The target is a putative ArsR family regulatory protein from Pseudomonadota. Its site combines helices and loops from both ends of the chain, and the binder is a 92-residue minibinder.

Target sequence: MSIDLDEIIKALAHPVRRDILNWLKDPKVQFPEQVHNHEYGICAGQIDQRCGLSQSTVSAHLATLQRAGLISSQKAGQWHFFRRNEDVIQAFIQAITEELSLPQ

Starting binder: SEELREWRRKVIHLYRLAARMVDNMRRARDGEPVDGPFAPSLSPAAYSELDERFRARGAELLERAERTGTAAAVQELAEHTLSYLISVLFGQ

Backbone model:
């Protein structure tokens, strides 16, 4: 799996993006009012509402997270749902740990 | 060796990238100009105690790593950087 360490670190460089990532760790707790199945993730409207920011501002944050690979979207019916990419996050931790480790 | 020099560059680069992130969040909290795309929607409360500890201790560790260049000094900076990034990703 190829990941871009710099892009991921840059994507984490905003507290709104950190909040979105942390909320997506436990979608049922964080978005209990979503009617659709939380296993698909959280729809953009729920994220907009919780952020209290304009739709265009939140959309830009989601795009930044998605471009870095930290979240993905999937379509269920006509709705787009966002999920945390745990395999990417684990790969990042492994890669950053290796980059920061003393060479043998 | 070349591997050790490259490792040192990578550690310092990754620390500096994270430190720039933290400095931008601090600037936004303080109402100072924020460079680049990090911008305009930062809440004053976004800058946390975790961020401040990273910044304050990190500055000391970077100075020591750059001045001495020893593997021990660079390793300390690396561990500080890694610990911070993990805390950010997993909630803290």
């Amino acid at each position: 799996m190829s990941i871009d360490l710099d892009e991921i670190i840059k994507a984490l460089a905003h507290p709104v993006r950190r909040d979105i990532l942390n909320w997506l760790k436990d979608p049922k707790v964080q978005f209990p009012e979503q009617v659709h199945n939380h296993e698909y993730g959280i729809c953009a409207g729920q994220i907009d509402q919780r952020c209290g920011l304009s739709q265009s501002t939140v959309s830009a944050h989601l795009a930044t997270l998605q471009r870095a690979g930290l979240i993905s979207s999937q379509k269920a019916g006509q709705w787009h749902f966002f999920r945390r990419n745990e395999d990417v996050i684990q790969a990042f931790i492994q890669a950053i740990t290796e980059e920061l480790s003393l060479p043998q | 060796s070349e591997e050790l020099r490259e490792w040192r560059r990578k550690v310092i680069h990754l620390y500096r990238l994270a430190a720039r992130m933290v400095d931008n969040m601090r600037r936004a909290r303080d109402g100072e100009p924020v460079d680049g795309p990090f911008a305009p929607s930062l809440s004053p409360a976004a800058y946390s105690e975790l961020d401040e500890r990273f910044r304050a201790r990190g500055a000391e560790l970077l100075e020591r790593a750059e001045r001495t260049g020893t593997a021990a000094a660079v390793q300390e900076l690396a561990e500080h950087t890694l610990s911070y990034l993990i805390s950010v990703l997993f909630g803290q």

The site includes target residues from L5 to R18 and from I89 to P103. All structures here are computed, and each outcome is a prediction drawn from a modeled interface, not a measurement. Each mutant is compared with the parent sequence, the best design so far. Residues belong to the binder unless marked as the target's.

In helix 3, A78 rests against target L100 and I86 grazes target I93. Does the A78V/I86V mutant at least match the parent sequence?

Prediction: No, it falls far short. No reliable bound arrangement emerges, so contacts cannot explain the loss.

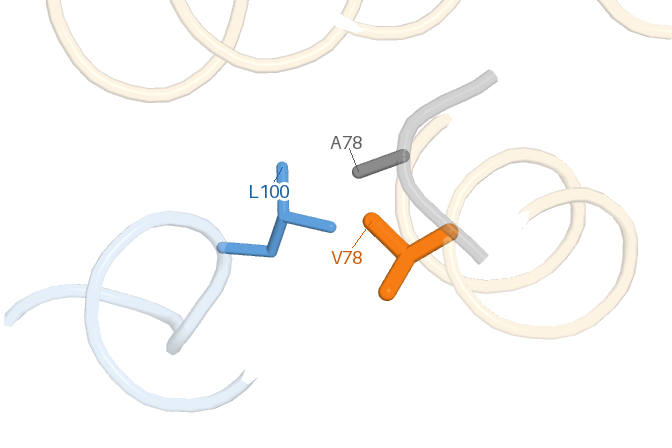
A78V beside target L100, with the old side chain gray, the new one orange and target residues blue. Dashes in these pictures mark polar contacts in a single prediction; a bond that most other predictions lack is treated as absent in the text.

D51, in helix 2, forms a salt bridge with target R18. Would D51S make this a poorer binder?

Prediction: Yes, a far poorer one. S51 makes no stable contact, and L14, L17 and L42 also lose contacts. A short, neutral serine probably cannot replace the charge pairing with arginine.

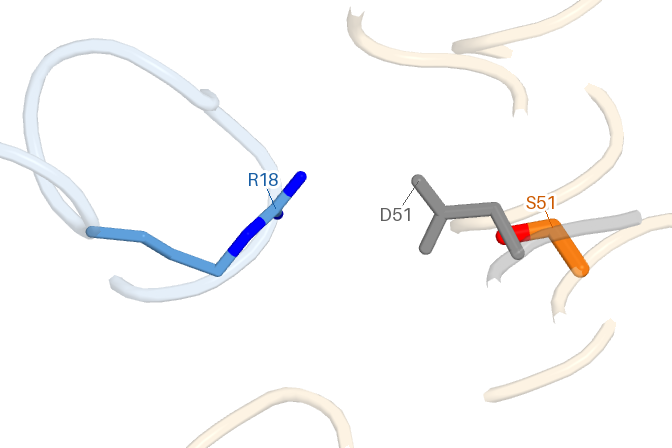
D51S beside target R18.

L85, in helix 3, lies against target I9 and I96. Does L85A send binding up, down or leave it flat?

Prediction: Sharply down. A85 loses that packing, and the hydrogen bond from H13 to target D6 disappears. Leucine's reach seems necessary to span the two target helices.

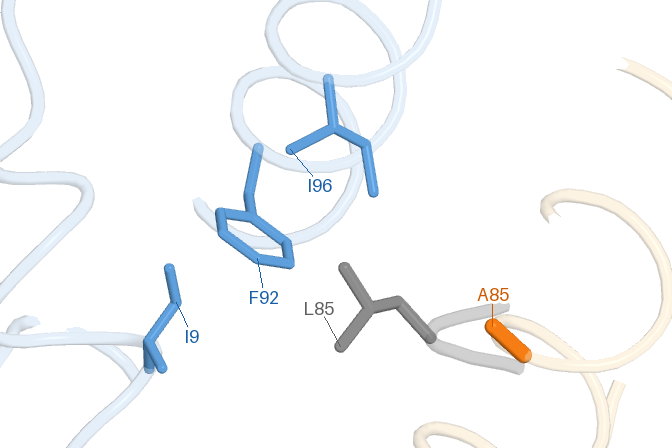
L85A with target I9, F92 and I96.

V11, in helix 1, meets target L100, while I86 skims target I93. Does V11I with I86V improve or worsen binding?

Prediction: It worsens it greatly. Both positions keep their partners, but among other shifts, L14 loses target L100 and L82 loses target T97. Neighboring packing may be disturbed, though neither mutation can be singled out.

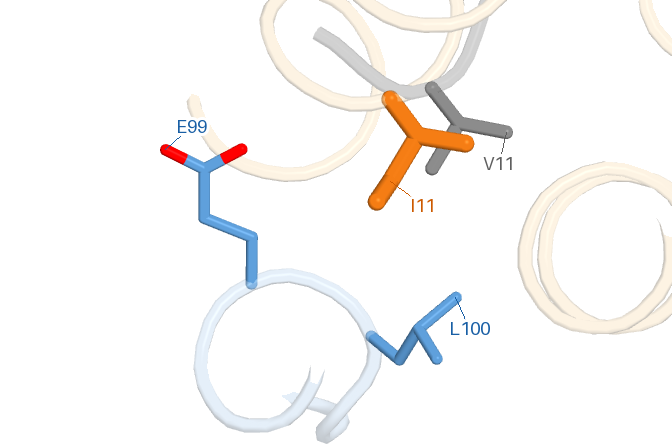
V11I with target E99 and L100.

A71, in helix 3, only brushes target L102. Does A71L weaken or strengthen the binder's grip?

Prediction: Neither, the grip is essentially unchanged. L71 still only brushes that residue, suggesting that extra bulk adds little at this edge. The parent sequence stays.

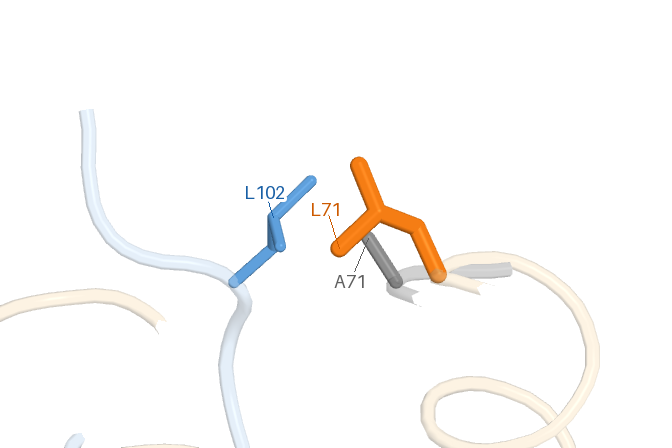
A71L beside target L102.

W7, in helix 1, hydrogen-bonds to the backbone of target L100 and S101 and lies along target S101 to P103. L82, in helix 3, contacts target T97 and L100. Is W7Y/L82R expected to keep, gain or lose binding?

Prediction: Likely to lose binding. Y7 keeps the packing but drops the hydrogen bond to target S101. R82 hydrogen-bonds to target T97 but leaves target L100. Either loss could contribute.

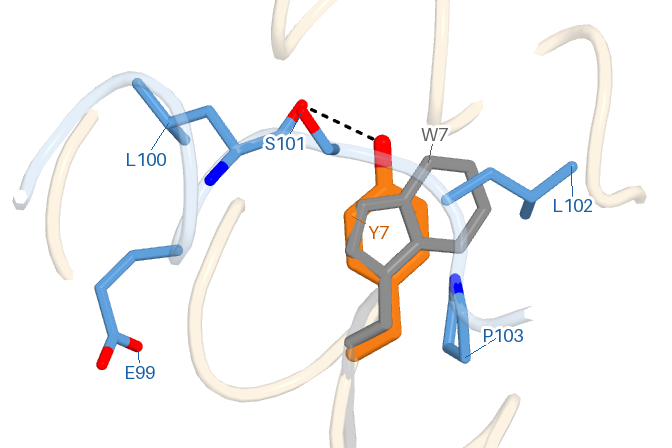
W7Y with target E99 through P103.

W7K replaces the ring lying along the target's tail, and T81E replaces a helix 3 threonine that grazes target L100. Is this double mutant at least as good as the parent sequence?

Prediction: No, it is far worse. The binder cannot be placed with confidence. Charges near a nonpolar leucine may be costly, as may losing the ring.

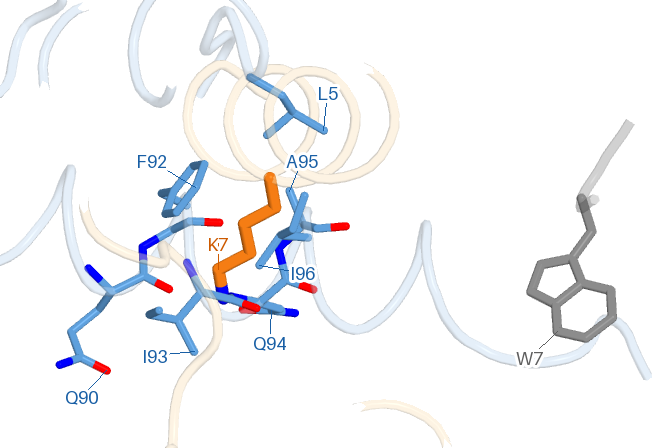
W7K laid onto the earlier design's pose, with target L5 and Q90 through I96.

Suppose T81D alone replaces that threonine at the edge of target L100. Does the binder become poorer?

Prediction: Yes, much poorer. Again no dependable complex emerges. A plausible reason is that aspartate must shed water beside leucine without gaining a charged partner.

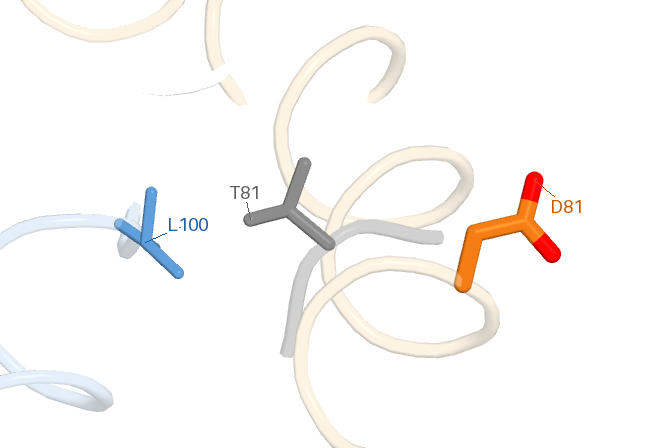
T81D laid onto the earlier design's pose, beside target L100.

In helix 1, L14 touches target I96 and L100, while N24 has no consistent target partner. Up, down or flat: how does L14Y/N24T affect binding?

Prediction: Up. Y14 keeps the leucine's partners and adds target L5, I9 and E99, while T24 stays off the interface. The larger ring bridging both target helices is the likely reason, although it is not tested alone. Both mutations enter the parent sequence.

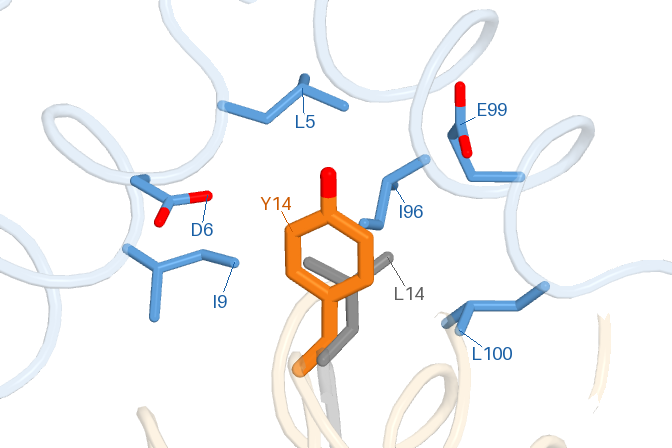
L14Y with target L5, D6, I9, I96, E99 and L100.

L17, in helix 1, sits against target D6, I9 and K10. Does L17I improve or worsen binding?

Prediction: Neither, it looks neutral. I17 retains only target I9, which may be the contact that matters most here. The mutation is not kept.

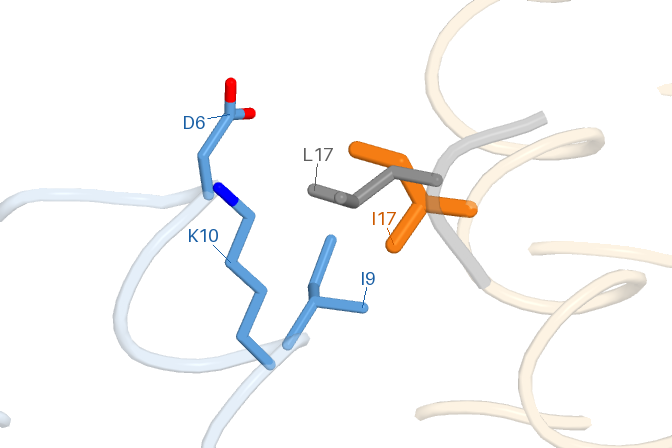
L17I with target D6, I9 and K10.

V11 and T81 now both press against target L100. Does V11I with T81Y weaken or strengthen the grip?

Prediction: It weakens it severely. With no trustworthy bound model, crowding around that leucine by the larger side chains is only a guess.

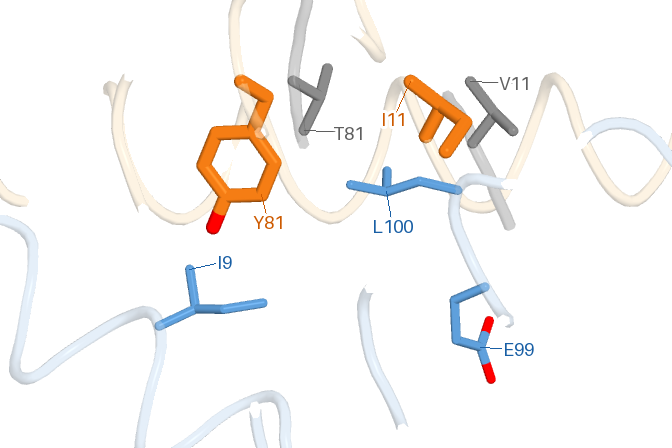
T81Y and V11I with target I9, E99 and L100.

D51 pairs with target R18, and A78 contacts target L100. Should the D51E/A78V mutant keep, gain or lose binding?

Prediction: Likely to lose a great deal. E51 keeps the charge but loses the salt bridge. V78 still meets target L100, while V11 no longer does. Altered salt-bridge geometry, crowding or both could be responsible.

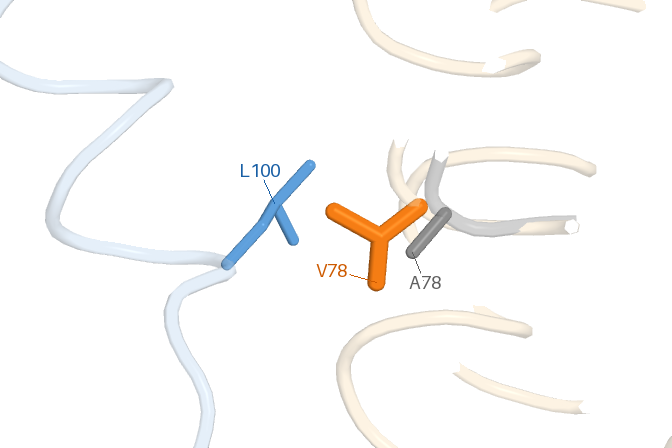
A78V beside target L100, with the old binder laid onto the new pose.

V11 touches target L100, and Y84, in helix 3, hydrogen-bonds to target R18. Does V11L/Y84N clear the bar set by the parent sequence?

Prediction: No, it misses by a wide margin. No convincing complex emerges. Asparagine may be too short to reach the arginine, or leucine too bulky at position 11.

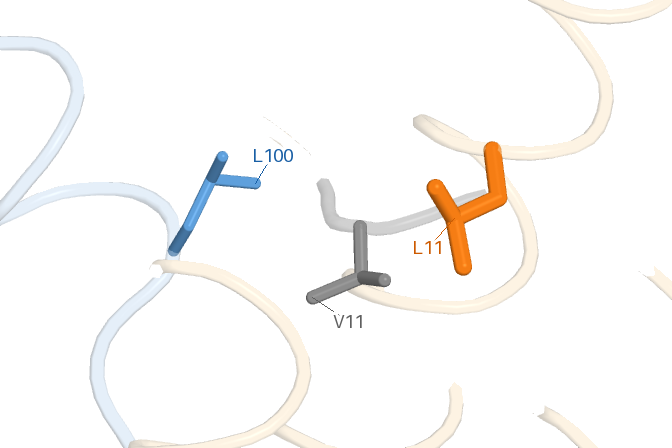
V11L laid onto the earlier design's pose, beside target L100.

Suppose T81I replaces the threonine resting on target L100. Would this make a poorer binder?

Prediction: No, a better one. I81 keeps that contact and Y14 gains a hydrogen bond to target D6. M21 picks up target L12 and M25 target R18, though some other contacts lapse. Isoleucine is branched like threonine but nonpolar, which probably suits the leucine better than a charge or a large ring. T81I joins the parent sequence.

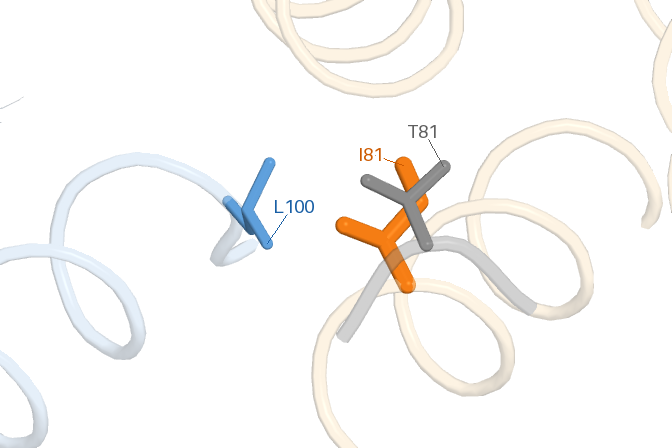
T81I beside target L100.

Y47 sits in a loop, without lasting target contact. Is binding up, down or flat with Y47W?

Prediction: Flat. W47 reaches target R18 and hydrogen-bonds to target D19, but Y14 loses its bond to target D6 and I86 leaves target I93. Gains and losses may cancel, and the parent sequence stays.

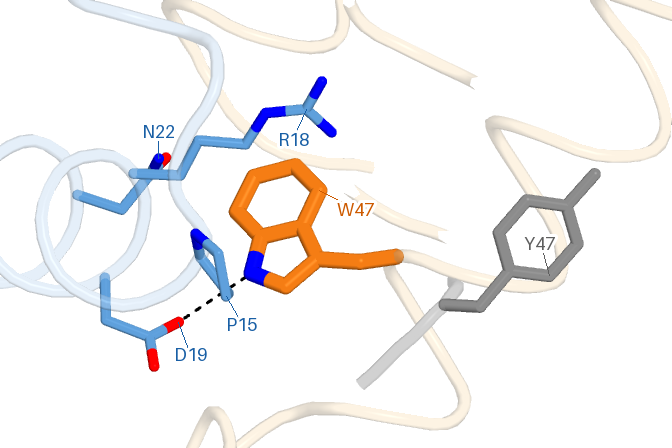
Y47W with target P15, R18, D19 and N22, the old binder laid onto the new pose.

W7 lies along the target's tail and bonds to its backbone, while loop residue P37 has no regular target partner. Does W7Y/P37G improve or worsen binding?

Prediction: Neither, it is about the same. Y7 covers target L100 to P103 and keeps the backbone bond to target L100. This hints that L82R drives the earlier W7Y/L82R loss, though the parent sequences differ. Neither mutation is kept.

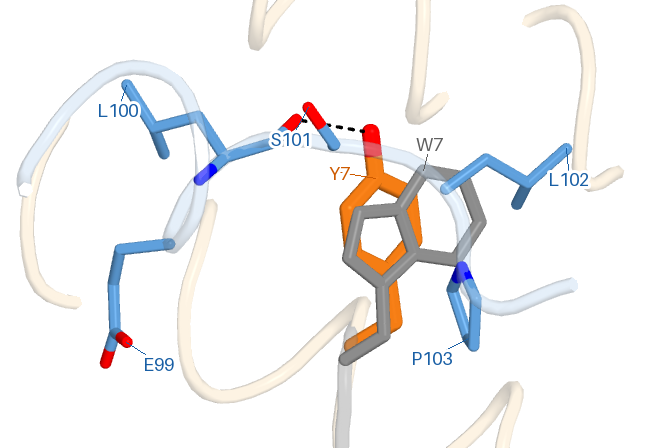
W7Y with target E99 through P103.

The best design carries L14Y, N24T and T81I. It is predicted to bind far better than the start, with a confidently modeled interface.

Final binder: SEELREWRRKVIHYYRLAARMVDTMRRARDGEPVDGPFAPSLSPAAYSELDERFRARGAELLERAERTGTAAAVQELAEHILSYLISVLFGQ

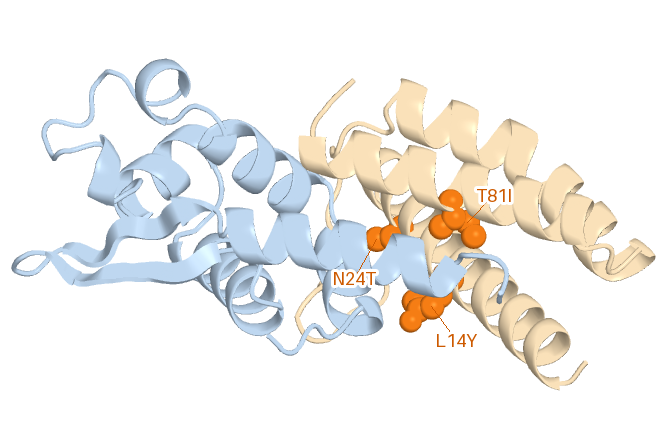
The final complex, with the target pale blue, the binder pale orange and side chains that differ from the start as orange spheres.

The predictions favor a nonpolar core across the target's helices: tyrosine at 14 reaching target I9, I96 and L100, isoleucine at 81 against target L100, and leucine rather than alanine at 85. L89, never varied, extends this core to target L12, I89, F92 and I93. Around it, they favor aspartate at 51 and probably tyrosine at 84 to hold target R18, plus a hydrogen-bonding aromatic residue at 7 along the target's tail.

They disfavor a negative charge at 81, shortening the side chain at 85 and losing the salt bridge at 51. Enlarging V11 or A78 beside target L100 also looks risky, although those mutations appear only in combination with others. Extra bulk at 47 or 71 brings no predicted gain.